User: The target is a DUF3426 domain-containing protein from unclassified Candidatus Omnitrophota.

Target sequence: MDFESFPDIENFQKLPHQVLIKGGVPSYESGKGAELRGIVINNIGNQIGQLRVHLVLFDENRIPVFSTSAVPEPSVLPQGGIGAFMFELKDYPKAIEDHYLYTSWRFQDE

Starting binder: SRWKRMKPILREMKPELEALLKKARAEAEEEEEEDGHHGHGEDNKDLIKFLTNALEHIDKMLAQ

In silico complex, binder last:
Amino acid sequence: MDFESFPDIENFQKLPHQVLIKGGVPSYESGKGAELRGIVINNIGNQIGQLRVHLVLFDENRIPVFSTSAVPEPSVLPQGGIGAFMFELKDYPKAIEDHYLYTSWRFQDE
Amino acid sequence: SRWKRMKPILREMKPELEALLKKARAEAEEEEEEDGHHGHGEDNKDLIKFLTNALEHIDKMLAQ
């Protein structure tokens, strides 16, 4: 059974026991691609695996125009484990103004 | 190795987490509630603990 986690670290107080994301400063330049990187922190209490970070890009009207995913390194995280991720998109829609990040994962035996 | 790509990302994220920690500490110092109905100070203590542990972990990863 795959789980999805949406909490940004800035919203820690709402859902502290989660798989948390902190994204870095994004770059969206027309004709040059999009770049976004950050970290994922396992605050669930158990080891997780099959970890993916999902990226959705939005235009100025908040319409989703592209989505993709990446596997963090490392992709199996014990409790308190940290994985780093990056997105480097060379062929992206022109009108990117915002983004959204979330994870998918499964519990994994240690 | 993907580790070489990972170190720059960890270095980039440290100041972001340090900023969040500084903000959480400042907010905890401003809270003077004593009635116990709302535990805002306890929420900040958990966040401070979490961010402190995460920064220590990143330092250990970068030292590898």

Model: All structures and binding effects here are computed, and only experiments could confirm them.

User: What does I9L do? The binder's I9 rests against target R37, G38, A84 and M86.

Model: Predicted affinity decreases sharply, and the mutant cannot be placed reliably on the target. Leucine is the same size but branches differently, so shape probably matters here. The starting design remains the baseline.

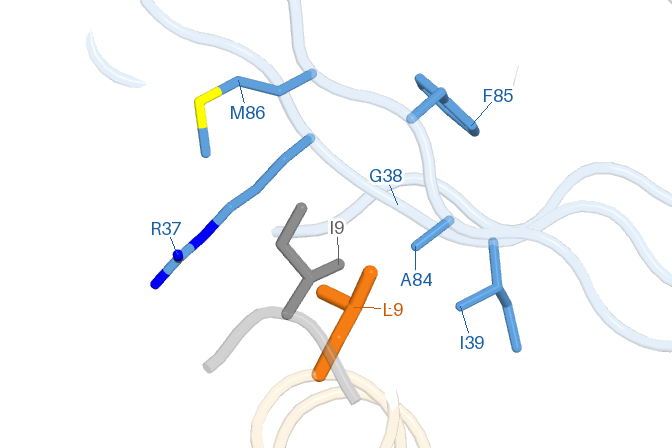
I9L beside target R37, A84 and M86, with the old side chain gray, the new one orange and target residues blue. These views use one predicted model apiece and draw its polar contacts as dashes; the text counts only contacts that most of the models share.

User: And M13F? The methionine touches target K22, G23, G38 and I39.

Model: It is predicted to strengthen binding and becomes the baseline. F13 keeps those neighbors and adds target G24 and R37, although binder E16 loses its salt bridge to target K22. The glycines likely leave exposed backbone for a flat ring to cover.

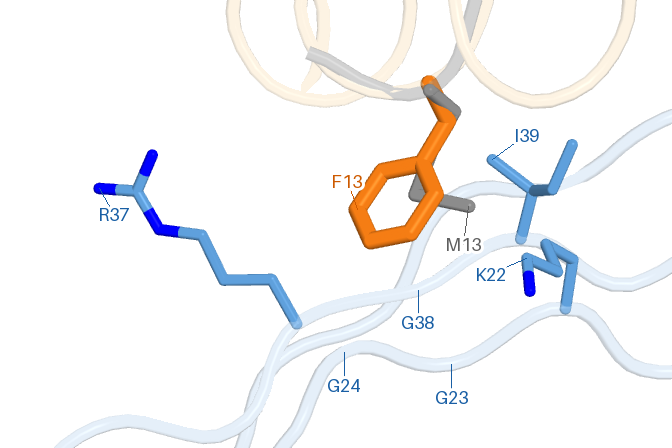
M13F among target K22, G23, G24, R37, G38 and I39.

User: What about H40R, in the second helix, where histidine makes no lasting target contact?

Model: The mutant scores about level with the baseline and is not kept. Arginine finds no steady partner either.

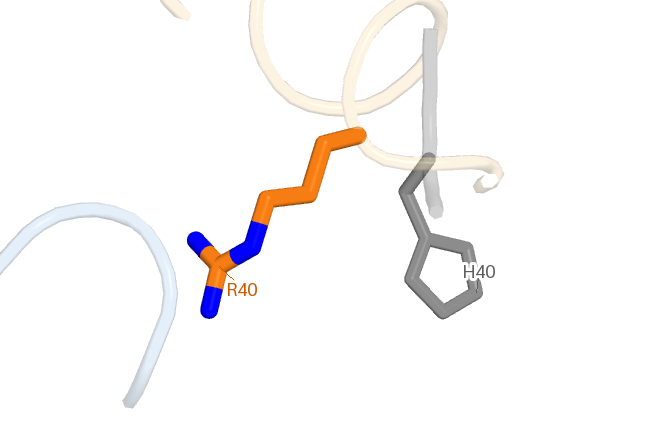
H40R, with no target residue near enough to draw.

User: Binder L10 only grazes target I39, I82 and A84. What happens with L10F?

Model: It scores below the baseline, so leucine stays. The ring sits against all three and target G83, while binder H57 gains a hydrogen bond to the target backbone and binder R2 loses one. These contacts do not clearly explain the decline.

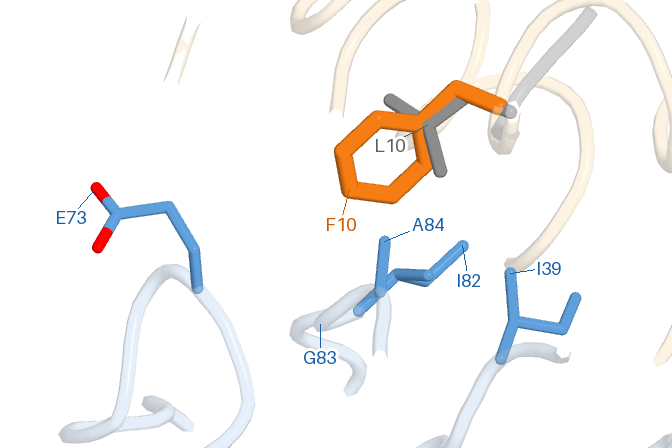
L10F near target I39, I82, G83 and A84.

User: And L10Q, beside the same three target residues?

Model: This mutant is predicted to bind far more weakly and is dropped. No dependable binding mode emerges, perhaps because a polar amide is costly to bury among nonpolar neighbors.

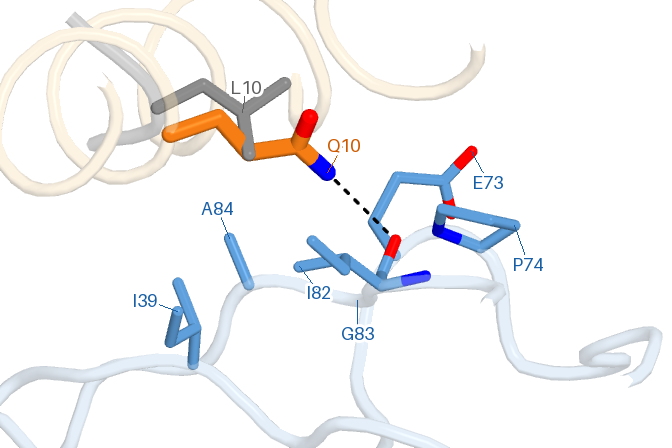
L10Q near target I39, I82 and A84.

User: How does H40R+N53S+M61F fare? Of the old residues, only M61 has a steady contact, with target I82.

Model: It is far inferior by the score, and the baseline stands. Its placement is too uncertain to read contacts from, and no single substitution can be blamed.

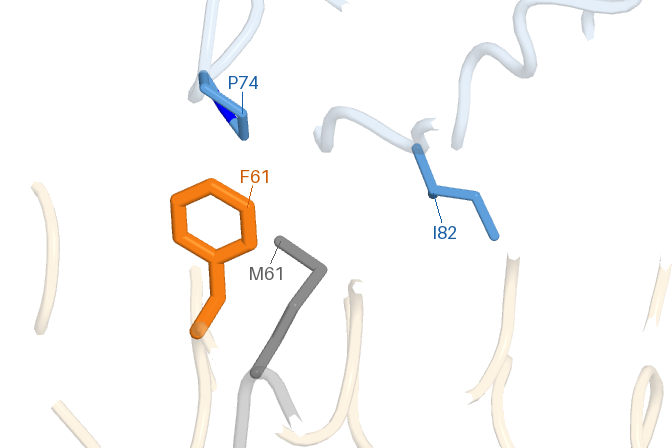
The M61F substitution beside target P74 and I82.

User: What about H40R+F50L+N53S? Here only F50 has steady contacts, with target F12, L20, I41 and N43.

Model: Predicted affinity increases, and all three join the baseline. L50 meets target L15, I41 and N43, S53 hydrogen-bonds to the backbone of target G80, and R40 stays unengaged. Binder E16 also regains its salt bridge. Leucine's fit or serine's bond may help, but their effects are not separated.

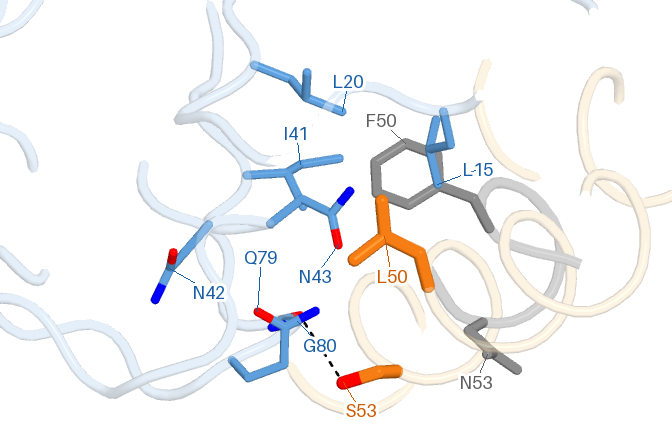
F50L and N53S with target L15, I41, N43 and G80.

User: And R2D+L17V+L50F? Binder R2 forms a salt bridge with target E73, binder L17 touches target I39, and L50 has the contacts just described.

Model: The combination is predicted to weaken binding greatly and is discarded. With no trustworthy complex, the cause is open: repulsion from target E73, a shorter side chain at 17 and the returning ring at 50 are all candidates.

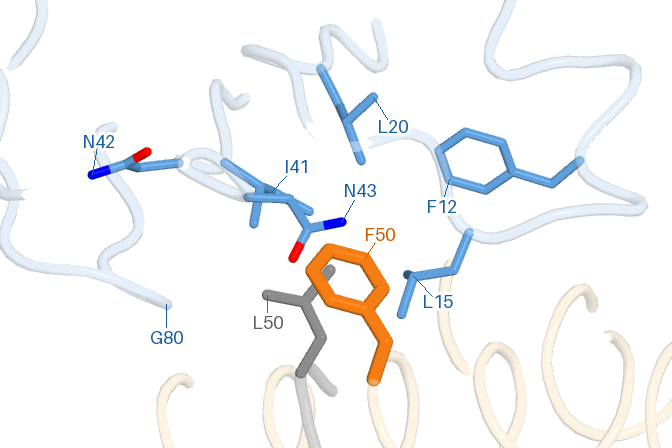
The L50F substitution among target F12, L15, L20, I41 and N43.

User: Binder L20 lies against target F6 and I9. What does L20D do?

Model: The mutant scores above the baseline and replaces it. D20 still touches target I9 and forms a salt bridge with target K22, while binder R40 now hydrogen-bonds to the backbone of target F12. A second acid beside that lysine plausibly outweighs the lost hydrophobic contact.

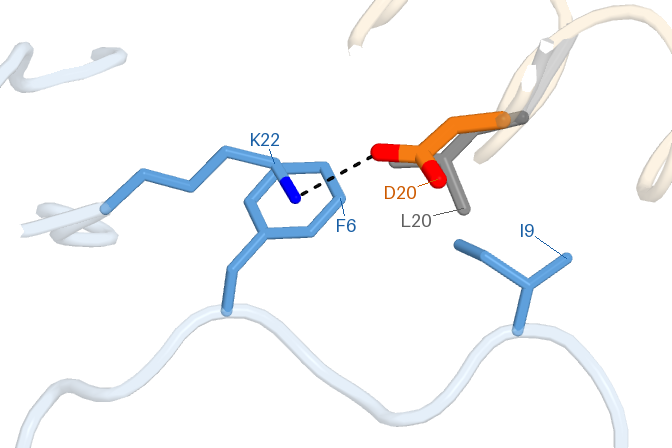
L20D with target F6, I9 and K22.

User: What of D35G+L47E+M61F? D35 is in a binder loop without steady contacts, L47 meets target F6, I9, F12 and L15, and binder M61 now touches target P74.

Model: Predicted affinity decreases steeply, so none is kept. G35 stays free and F61 still meets target P74, but E47 retains only target L15. Putting a charge in that hydrophobic cluster is the likeliest cause, though it is not isolated.

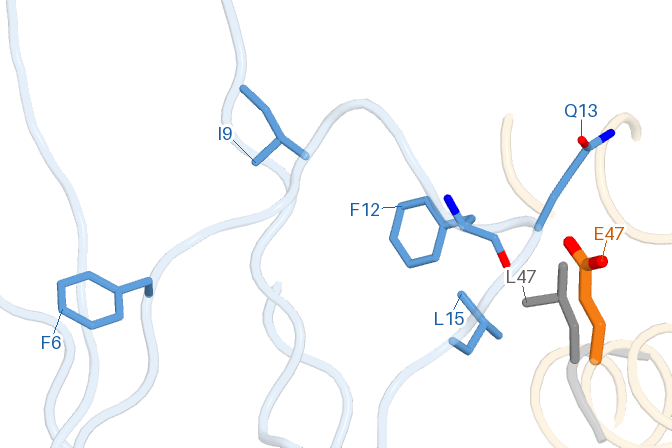
The L47E substitution among target F6, I9, F12 and L15.

User: Does W3K matter? The tryptophan has no persistent target partner.

Model: Predicted affinity is essentially unchanged, and W3 stays. The lysine merely brushes target E73, suggesting a peripheral position.

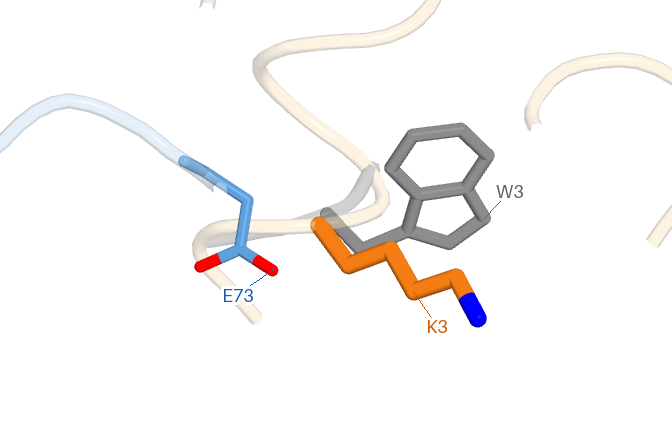
W3K near target E73.

User: And L51Y, where leucine contacts target F6?

Model: It scores far below the baseline and is set aside. Tyrosine meets target I41 instead, and binder D20 and K23 lose contact with target I9. The larger, more polar ring may displace the target's N-terminal loop.

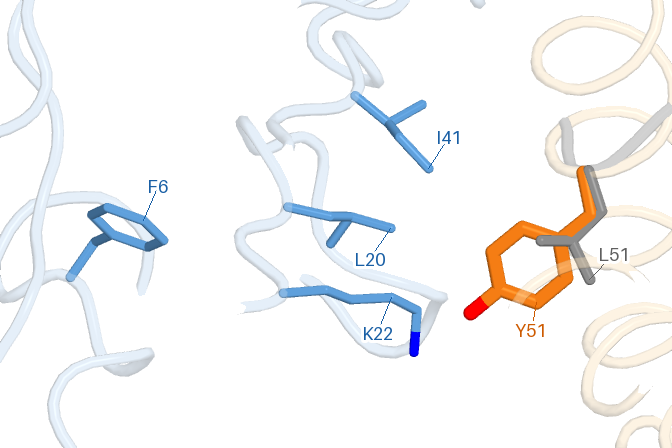
L51Y among target F6, L20, K22 and I41.

User: What does M61F do alone, given the methionine's contact with target P74?

Model: By the score it is equivalent, so M61 stays. The ring touches the same proline, and either hydrophobic residue seems adequate. This points to the other substitutions as the trouble in D35G+L47E+M61F.

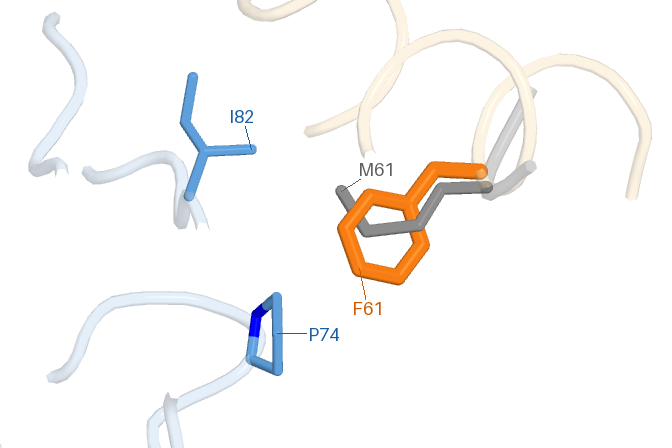
M61F beside target P74 and I82.

User: How about L10F on this baseline, where leucine touches target A84?

Model: It is predicted to bind about as tightly and is not adopted. The ring again reaches target I39, I82, G83 and A84. Its earlier penalty apparently depends on the surrounding sequence, but the extra contact helps in neither setting.

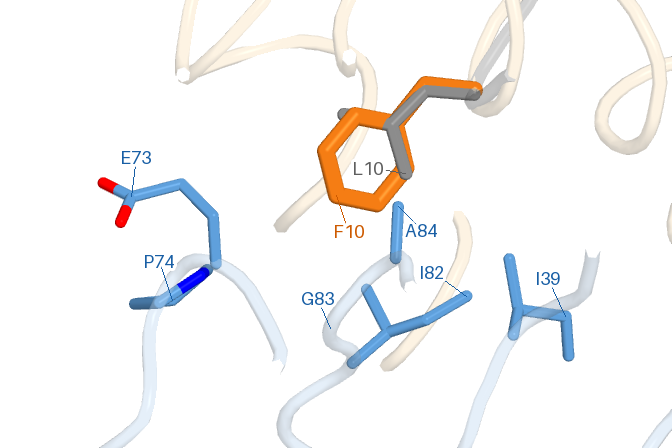
L10F alongside target I39, I82, G83 and A84.

User: Binder D20 touches target I9 and pairs with target K22. What follows from D20W?

Model: A large decrease in predicted affinity, so D20 stays. Tryptophan lies against target F6 and I9, but the salt bridge disappears, and binder E16 and L17 no longer press against target K22. As with leucine here, hydrophobic contact seems a poor trade for the charge pair.

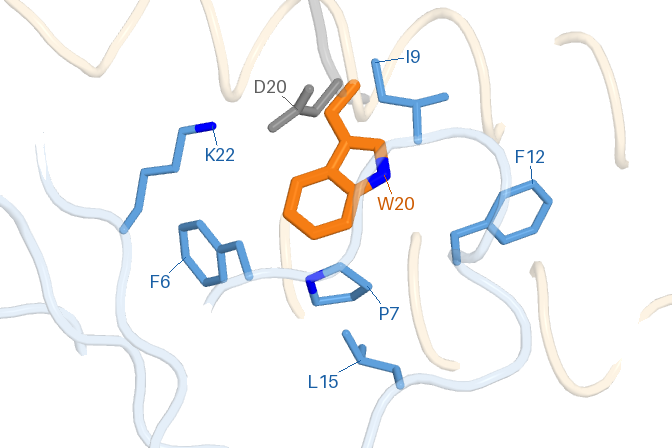
D20W with target F6, I9 and K22.

User: And R2H? In this baseline the arginine holds no steady contact.

Model: The two score about alike, and R2 is retained. Histidine touches target E73 and hydrogen-bonds to the backbone of target V71, while binder R40 and D43 each lose a contact. The changes may cancel, or simply matter little.

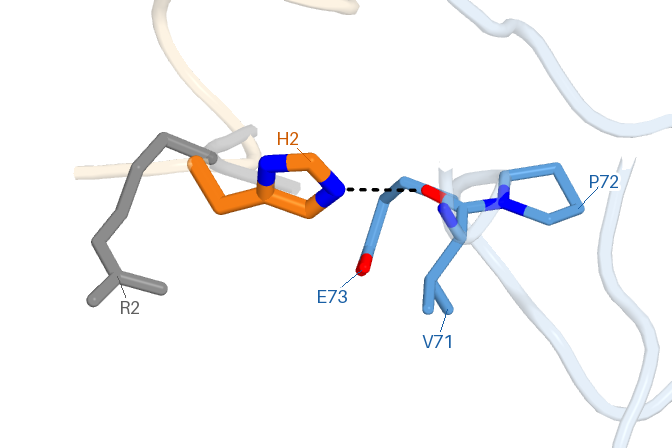
R2H near target V71, P72 and E73.

User: What about D43S? The aspartate touches target F12 and K14 and hydrogen-bonds to the backbone of target L15.

Model: Predicted binding hardly moves, leaving the baseline as it is. Serine keeps target F12 and bonds to the backbone of target Q13 instead, so this loop seems to accept either small polar partner.

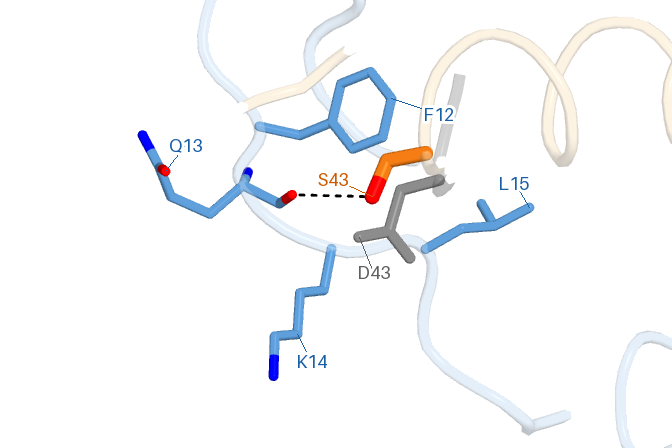
D43S beside target F12, Q13, K14 and L15.

User: Binder L50 now sits against target I41 and N43. How does L50V compare?

Model: It is predicted to bind much more weakly and is not carried forward. Valine touches only target L15, and binder R40 loses its hydrogen bonds to the backbone of target I9, E10 and F12. Valine is probably too short to fill the site, which may shift the helix.

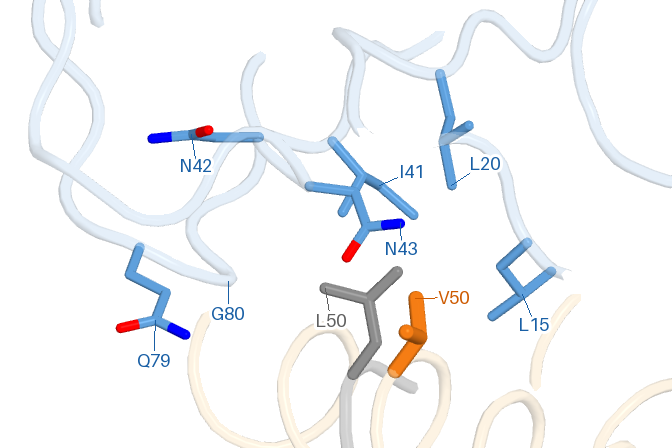
L50V among target L15, I41 and N43.

User: And A54S? The alanine touches target I41 and I82, and its backbone hydrogen-bonds to that of target G80.

Model: There is no appreciable change in predicted affinity, and A54 stays. Serine keeps target I41 and bonds to the G80 backbone, while binder S53 loses its hold there. The serines may just be trading a partner.

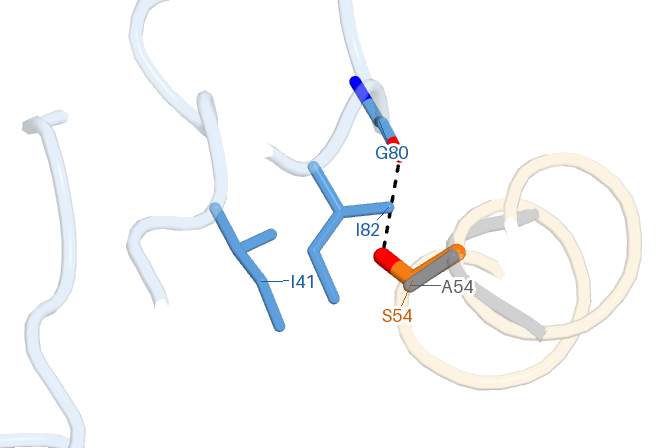
A54S with target I41, G80 and I82.

User: Which design is best overall?

Model: The one carrying M13F+L20D+H40R+F50L+N53S, which scores far above the start and has a confidently predicted interface.

Final binder: SRWKRMKPILREFKPELEADLKKARAEAEEEEEEDGHHGRGEDNKDLIKLLTSALEHIDKMLAQ

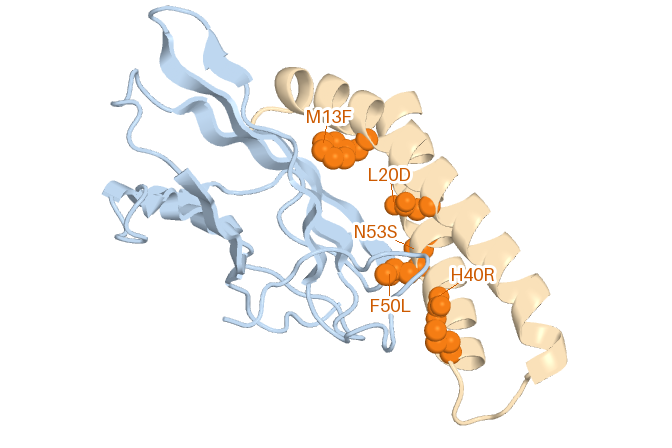
The final complex, with the target pale blue, the binder pale orange and the changed side chains as orange spheres.

User: What does this target want from a binder?

Model: The predictions favor two helices with closely fitted hydrophobic side chains and charge pairs alongside. On the first, they favor isoleucine at 9 against target A84 and M86, phenylalanine at 13 over target G38 and I39, and aspartate at 20 joining binder E16 at target K22. Binder R5 and E12 pair with target E88 and R37, though neither is varied.

On the second, they favor leucine at 50 against target I41 and N43, at 51 against target F6, and probably at 47 in the target's hydrophobic N-terminal loop. Polar side chains at 40, 43 and 53 bond to the target's loop backbone, without proof that each helps individually. Binder positions 2, 3, 43, 54 and 61 tolerate the single substitutions tried.

The predictions argue against leucine at 9, glutamine at 10, a hydrophobic residue at 20, valine at 50, tyrosine at 51 and, less certainly, an acid at 47. Extra bulk at 10 adds contacts without raising predicted affinity.